# Fitting an antibody to a charged surface on an Enterococcus protein

Charged side chains are costly to bury unless a partner replaces the water they lose, while nonpolar ones favor close packing. The site on this DUF1093 domain-containing protein from Enterococcus posed both problems, mixing glutamates and arginines with hydrophobic residues.

Target sequence: MKKIGAILFIGLFIVGGYTGYRYYADTYKGEKAYAQVPLEIPERKQTVDDNQKSIDGQYSLHYRLTFVKSNGKTQVMDYERTDKNPQPLEPNAYIEATISKKRIIQSPVKIDKKEIPEKAFAQLNNRKTTSDN

Starting antibody Fv: VH: DVQLQESGPSLVKPSQTLSLTCSVTGDSITHSSWSWIRKFPGNRLEYMGFVYNDELKYYNPSLKSRISITRDTSKNQYYLDLNSVTTEDTATYYCANLLSSYWGQGTLVTVSA VL: DIVLTQSPATLSVTPGNSVSLSCRASQSILDFLHWYQQKSHESPRLLIKYASELMSGIPSRFSGSGSGTDFTLSINSVETEDFGMYFCQQSDYFPRTFGGGTKLEIK

Structure prediction before any mutation:
Amino acid sequence: MKKIGAILFIGLFIVGGYTGYRYYADTYKGEKAYAQVPLEIPERKQTVDDNQKSIDGQYSLHYRLTFVKSNGKTQVMDYERTDKNPQPLEPNAYIEATISKKRIIQSPVKIDKKEIPEKAFAQLNNRKTTSDN
Amino acid sequence: DVQLQESGPSLVKPSQTLSLTCSVTGDSITHSSWSWIRKFPGNRLEYMGFVYNDELKYYNPSLKSRISITRDTSKNQYYLDLNSVTTEDTATYYCANLLSSYWGQGTLVTVSA
Amino acid sequence: DIVLTQSPATLSVTPGNSVSLSCRASQSILDFLHWYQQKSHESPRLLIKYASELMSGIPSRFSGSGSGTDFTLSINSVETEDFGMYFCQQSDYFPRTFGGGTKLEIK
């Protein structure tokens, strides 16, 4: 009886630890991913709070970015730049971010295309070449 | 609230330049990219291009050598110039912002001798 | 250029019934597909962005779905104010392109 209770307790502890690790990894453990900034500058909108009320003197630029991970897989993510006078990302620039399954962990920064892993860069270029009709 | 309004001639002769103005109120044109879109008879829509500033603009390849889109930030206006027009350029011309969430009212331009 | 094929070209419906409008892309555009409505003598109005995101002020009877190449605009319980032209537009590739439109008319 005591040995069975200890085995069940150890089993529950292991499941709890794994579940906690998965939540942490899915939310906070990120990987590098790469995108090319869209040509068009997004419209500047006044920032709203959680209740959809405008925040005075604060504006947002909303980007929908297609990130490509080192293995070539894509992940579309929303990215918002908020400030009193938000500056757009440089159009056509290559950017690097750290992303998880759920969120952008480290904000995008401009990088040189030579720093992009070959698989990711090939996928970014493949999307451009497949736009021909 | 942002409002756009097209202005310009409604009749242009073949081989001439079609010139239109979009007047923007409610925001500065320096805050985003601004587009021209046209609708042909028969309900076909064509994205013509956009301007952000003198160094960042894009023109549909179908129009590349004929089109120019410019802006004047002091007047809060941007412009379409389409050279060497033919009757095939007869359309309703719209100005619009990026995702085209704000549209002008549209202006019909007829190209006819 | 990305070709967007809308079907049907014309859709006749009695008010109160529900409809679905189709837009098919010639290649994957992920979710970069937007829906516009244009009534007679009006400018186009953006209804849905990014396949499924309903714009503020648009009635909840409108909804969008799909990704990749196949997209659907659904109107639950069509009202008389909904009649007009509907266009899809893609923004994944330049140039941006529009579908040929679907005319929604009273039966």

All structures and binding effects described here came from computation, not measurement. Residues are numbered sequentially along each chain, without an antibody numbering scheme.

In the starting model, the heavy chain lay along the target loop from Leu39 to Arg44. The light chain also touched that loop and reached Arg64 and Thr66 on a strand and Arg127 in a helix. Each mutant was built from, and compared with, the running best.

## 1. Heavy-chain Leu56Gly

This CDR-H2 swap was predicted to be beneficial. Leucine had packed against target Pro91, whereas glycine made no steady contact. Losing a contact does not explain a gain, though glycine may have let the loop settle more comfortably. The swap was carried forward.

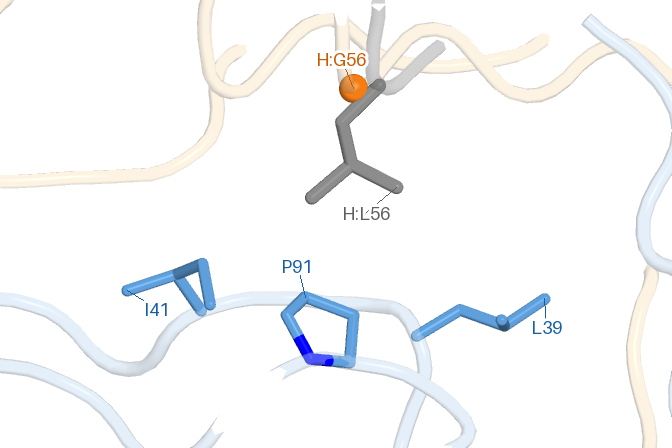
Heavy-chain Leu56Gly is shown near target Leu39, Ile41 and Pro91, with the old side chain gray, the new residue orange and the target blue. Each close-up shows one of several predicted models, with close polar atoms joined by dashes; the text goes by what most predictions agree on, which may be fewer bonds.

## 2. Light-chain Phe32Ser

Serine at this CDR-L1 position was predicted to be strongly deleterious. Phenylalanine had rested against target Arg64 and Val76, and without it the complex could not be modelled reliably. A small polar side chain probably could not replace a ring suited to both arginine and a nonpolar neighbor. Phe32 stayed.

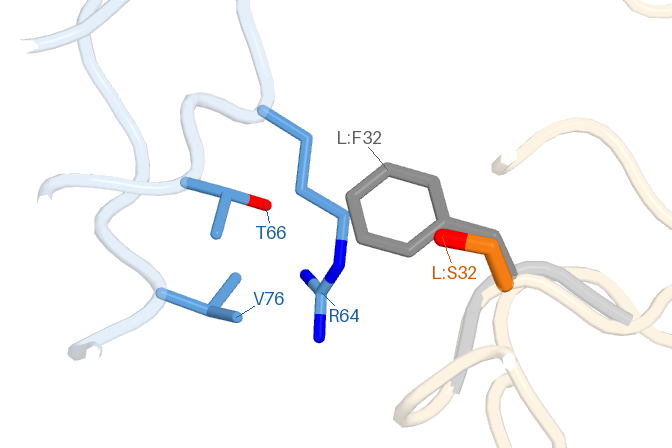
Light-chain Phe32Ser is shown with target Arg64, Thr66 and Val76.

## 3. Heavy-chain Lys57Gln and Tyr59Asn

Together, these CDR-H2 swaps were predicted to be beneficial. The old residues had only grazed target Asn133, and neither replacement held a steady contact. Elsewhere, heavy-chain Leu99 gained packing against target Glu40, and heavy-chain Tyr102 a hydrogen bond to Glu43. The benefit may therefore have been indirect, and could not be assigned to either swap. Both joined the running best.

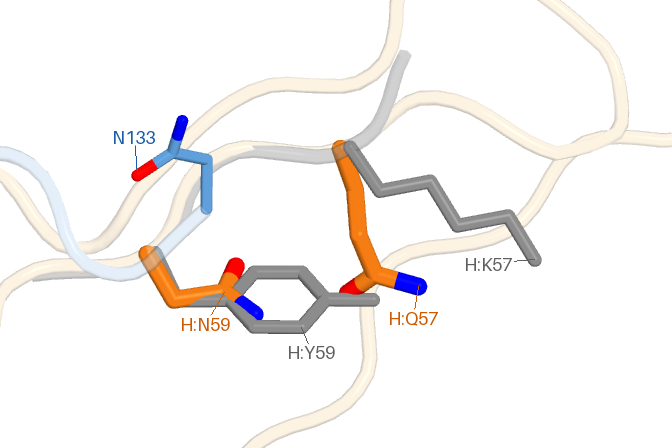
Heavy-chain Lys57Gln and Tyr59Asn are shown with target Asn133.

## 4. Light-chain Phe32Met

The prediction for this mutant was strongly deleterious. Phenylalanine's packing on target Arg64 and Val76 gave way to a complex with no dependable binding orientation. Methionine is hydrophobic but flexible, so nonpolar character alone seemed insufficient. The running best was unchanged.

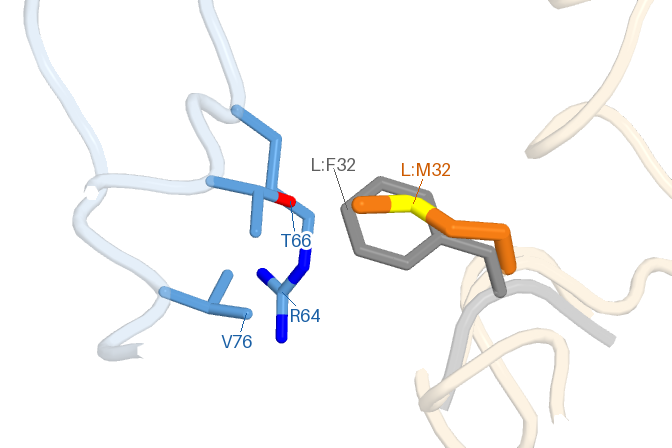
Light-chain Phe32Met is shown with target Arg64, Thr66 and Val76.

## 5. Light-chain Ser28Thr

This CDR-L1 swap was predicted to be neutral. Serine and threonine both merely brushed target Arg127, so the added methyl group apparently found little to do. Serine was retained.

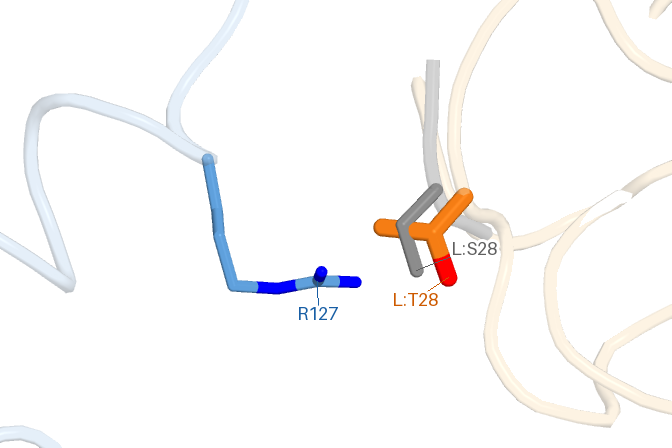
Light-chain Ser28Thr is shown with target Arg127.

## 6. Light-chain Leu30Tyr

A strongly deleterious effect was predicted for this CDR-L1 swap. Leucine had packed against target Thr66 and Arg127. Tyrosine kept Thr66, reached Thr74 and Val76, and hydrogen-bonded to Thr74, but left Arg127. Meanwhile, heavy-chain Ser100 and Tyr102 lost their hydrogen bonds to target Glu43, and heavy-chain Leu99 left Glu40. The larger side chain may have bought local contacts at the expense of the overall fit, and it was discarded.

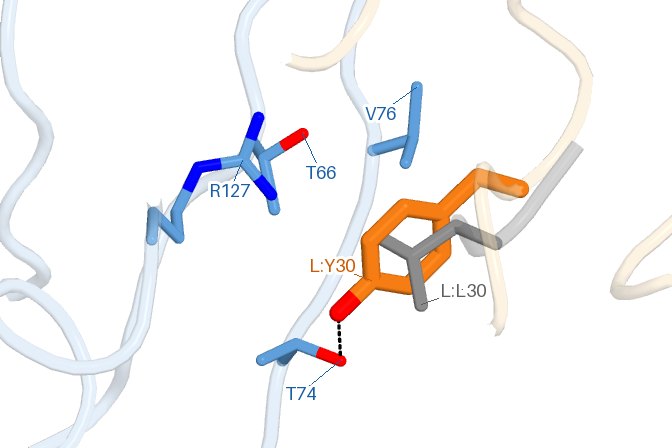
Light-chain Leu30Tyr is shown with target Thr66, Thr74, Val76 and Arg127.

## 7. Heavy-chain Asn59Ser

Revisiting this CDR-H2 position gave a mutant predicted to be neutral. Neither residue touched the target steadily. Heavy-chain Leu99 and Tyr102 and light-chain Phe94 lost packing on target Glu40, Glu43 and Leu39, respectively, suggesting that some contacts could lapse at little cost. Asn59 remained.

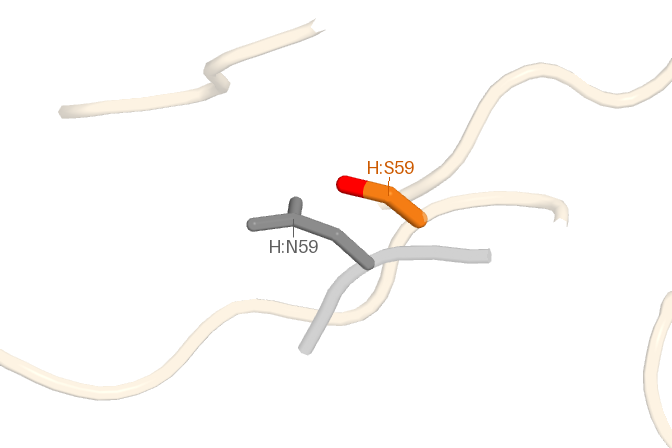
Heavy-chain Asn59Ser is shown, with no target residue close enough to draw.

## 8. Light-chain Phe94Tyr

Adding a hydroxyl to this CDR-L3 ring was predicted to be beneficial. Phenylalanine had packed on target Leu39 and Ser131. Tyrosine packed on Leu39, Glu40 and Thr129, and hydrogen-bonded to Glu40 and the Leu39 backbone. Nearby, heavy-chain Tyr52 moved from target Ile41 to Leu39, while heavy-chain Tyr47 and Leu99 lost contact with Glu40. Tyrosine probably suited this spot by covering nonpolar atoms while satisfying polar ones. The mutant became the running best.

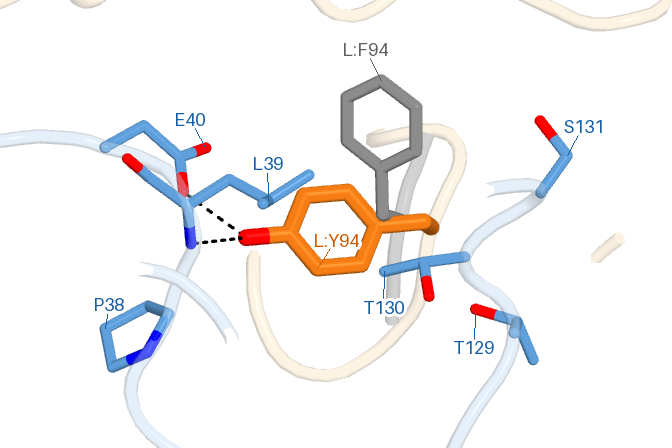
Light-chain Phe94Tyr is shown with target Leu39, Glu40, Thr129 and Ser131.

## 9. Light-chain Ser28Gln

Glutamine here was predicted to be neutral. Serine's faint contact with target Arg127 disappeared. Light-chain Tyr93 gained packing on target Lys128, but light-chain Lys49 approached the like-charged target Lys45. Position 28 appeared peripheral, and serine stayed.

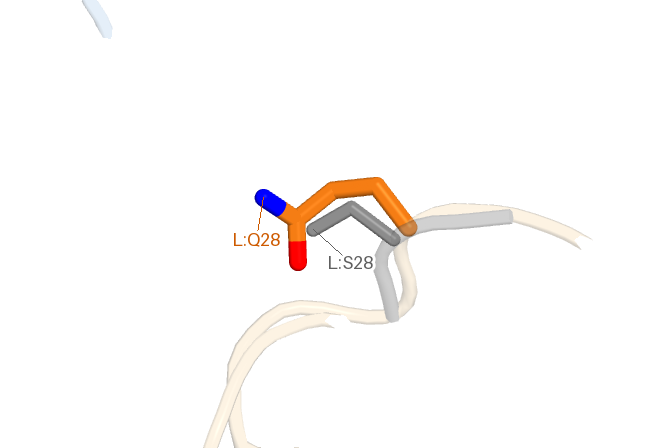
Light-chain Ser28Gln is shown, with no target residue near enough to appear.

## 10. Light-chain Phe32Ile

This swap was predicted to be deleterious. Isoleucine gave up the packing on target Arg64 and Val76 and only skimmed Thr66, perhaps because it lacked the ring's reach. Heavy-chain Asn97 and Leu98 gained contacts with target Glu43 and Glu40, respectively, but heavy-chain Ser100 and Tyr102 released Glu43. Phenylalanine was kept.

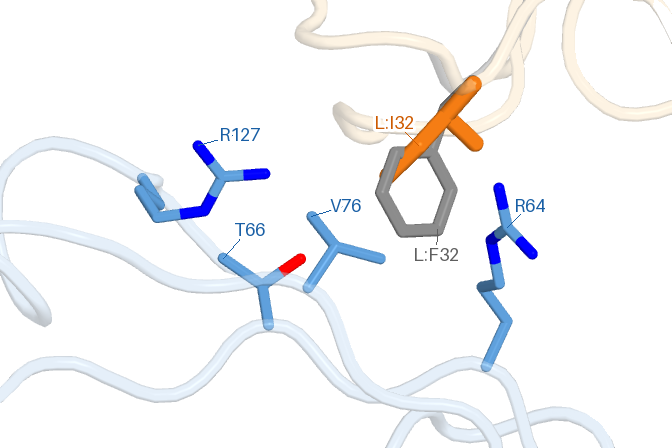
Light-chain Phe32Ile is shown with target Arg64, Thr66, Val76 and Arg127.

## 11. Heavy-chain Ser33Val and light-chain Asp31Tyr

The combination was predicted to be strongly deleterious. Ser33, in CDR-H1, had packed on target Glu40 and hydrogen-bonded to the Ile41 backbone. Asp31, in CDR-L1, had formed a salt bridge with target Arg64. The mutant yielded no trustworthy arrangement of the complex. Losing either the hydroxyl or the negative charge could have been responsible, and neither swap was kept.

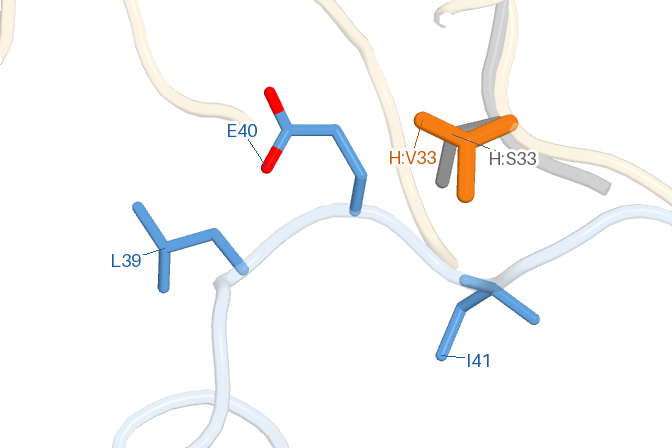
Heavy-chain Ser33Val is shown with target Leu39, Glu40 and Ile41, with the mutant laid onto the earlier design's pose.

## 12. Light-chain Leu30Trp

Tryptophan was predicted to be strongly deleterious. Leucine had spanned target Thr66, Val76 and Arg127, whereas the new ring packed on Thr74 and Val76. Heavy-chain Tyr102 lost its hold on target Glu43, although heavy-chain Asn97 gained a hydrogen bond there. As with tyrosine, extra bulk seemed to draw this side chain away from Arg127. Leucine remained.

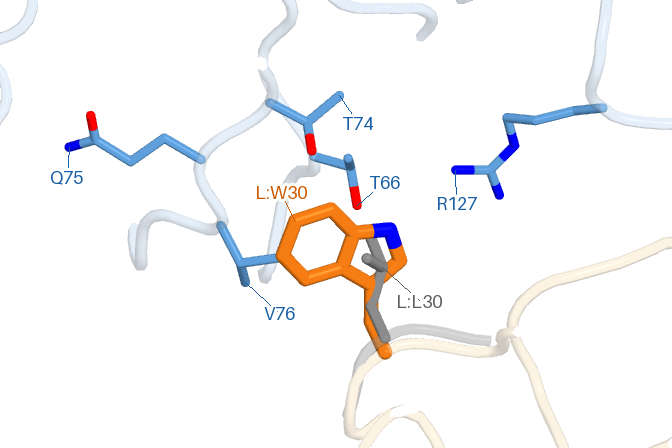
Light-chain Leu30Trp is shown with target Thr66, Thr74, Val76 and Arg127.

## 13. Light-chain Tyr94Thr and Arg96Asn

For these CDR-L3 swaps, the predicted effect was strongly deleterious. Threonine lost tyrosine's packing and hydrogen bonds at target Leu39 and Glu40, barely reaching Lys128 and Thr129. Asparagine replaced the Arg96 salt bridge to Glu40 with a glancing contact. The antibody shifted, and heavy-chain His31 and Ser32 lost contacts with target Arg44 and Glu43, respectively. Leaving Glu40 poorly partnered was a plausible cause, but the swaps' shares could not be separated. Both were dropped.

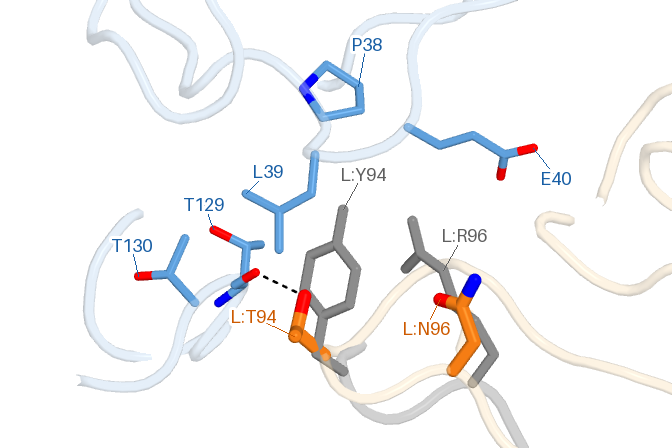
Light-chain Tyr94Thr and Arg96Asn are shown with target Leu39, Glu40 and Thr129.

## 14. Light-chain Phe32Met and Tyr94Leu

This double mutant was predicted to be deleterious. Methionine preserved the packing on target Arg64 and Val76, while leucine retained only Leu39 and lost tyrosine's hydrogen bonds. Heavy-chain Ser33 gained packing on target Ile41. Either swap could have contributed, and the contacts did not explain why methionine gave a defined complex here but not earlier. The running best stood.

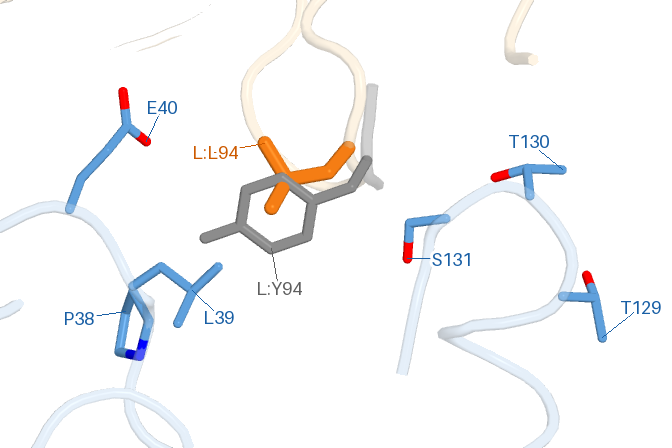
Light-chain Tyr94Leu is shown with target Leu39, Glu40, Thr129 and Ser131.

## 15. Light-chain Asp92Glu

Lengthening this CDR-L3 acid was predicted to be neutral. Glutamate preserved the salt bridge to target Arg127, packed against it and hydrogen-bonded to Thr66. Heavy-chain Pro61 reached target Thr130, but light-chain Leu30 lost Arg127. Charge seemed to matter more than length, and aspartate was retained.

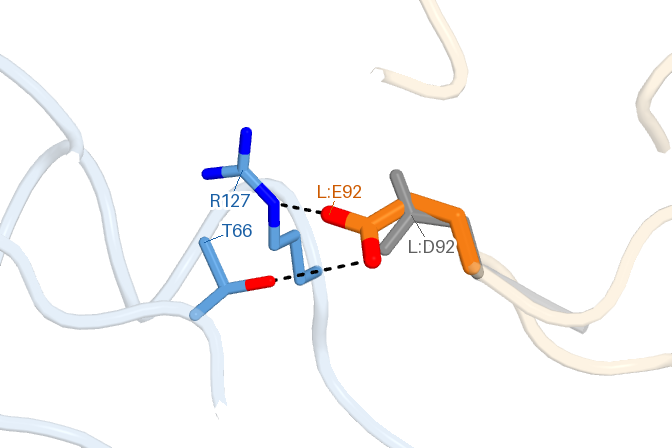
Light-chain Asp92Glu is shown with target Thr66 and Arg127.

## What this target wants from a binder

The best design was mutant 8, carrying heavy-chain Leu56Gly, Lys57Gln and Tyr59Asn and light-chain Phe94Tyr. Its interface was modelled confidently, and its predicted binding was far better than that of the starting antibody.

Final sequence: VH: DVQLQESGPSLVKPSQTLSLTCSVTGDSITHSSWSWIRKFPGNRLEYMGFVYNDEGQYNNPSLKSRISITRDTSKNQYYLDLNSVTTEDTATYYCANLLSSYWGQGTLVTVSA VL: DIVLTQSPATLSVTPGNSVSLSCRASQSILDFLHWYQQKSHESPRLLIKYASELMSGIPSRFSGSGSGTDFTLSINSVETEDFGMYFCQQSDYYPRTFGGGTKLEIK

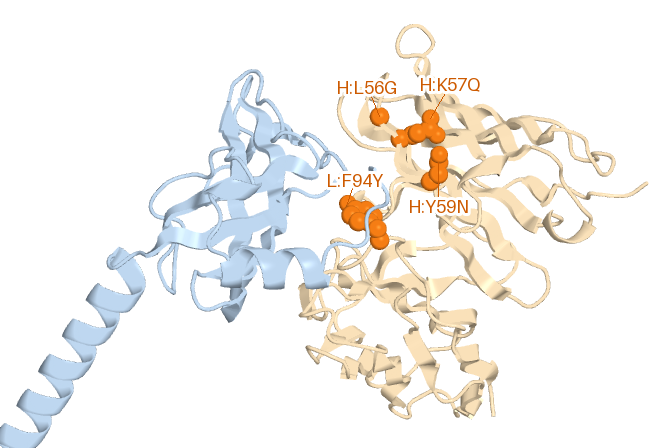
The final complex is shown with the target pale blue, the antibody pale orange and the changed side chains as orange spheres.

On the light chain, the predictions favored phenylalanine at 32 against target Arg64 and Val76, a compact leucine at 30, and tyrosine at 94 to pack and hydrogen-bond at target Leu39 and Glu40. Light-chain Asp31, an acid at 92 and Arg96 complemented target Arg64, Arg127 and Glu40, although none of these charges was removed on its own.

On the heavy chain, His31, Ser32 and Ser33 hydrogen-bonded to the target loop's backbone, Phe50, Tyr52 and Tyr58 covered target Leu39, and Ser100 and Tyr102 supplied hydroxyls to target Glu43. The models preferred glycine at 56 and accepted neutral polar residues at 57 and 59.

The predictions argued against bulky aromatics at light-chain 30, losing the ring at light-chain 32, and stripping polar partners from the target's loop and charged side chains, even when new contacts appeared elsewhere.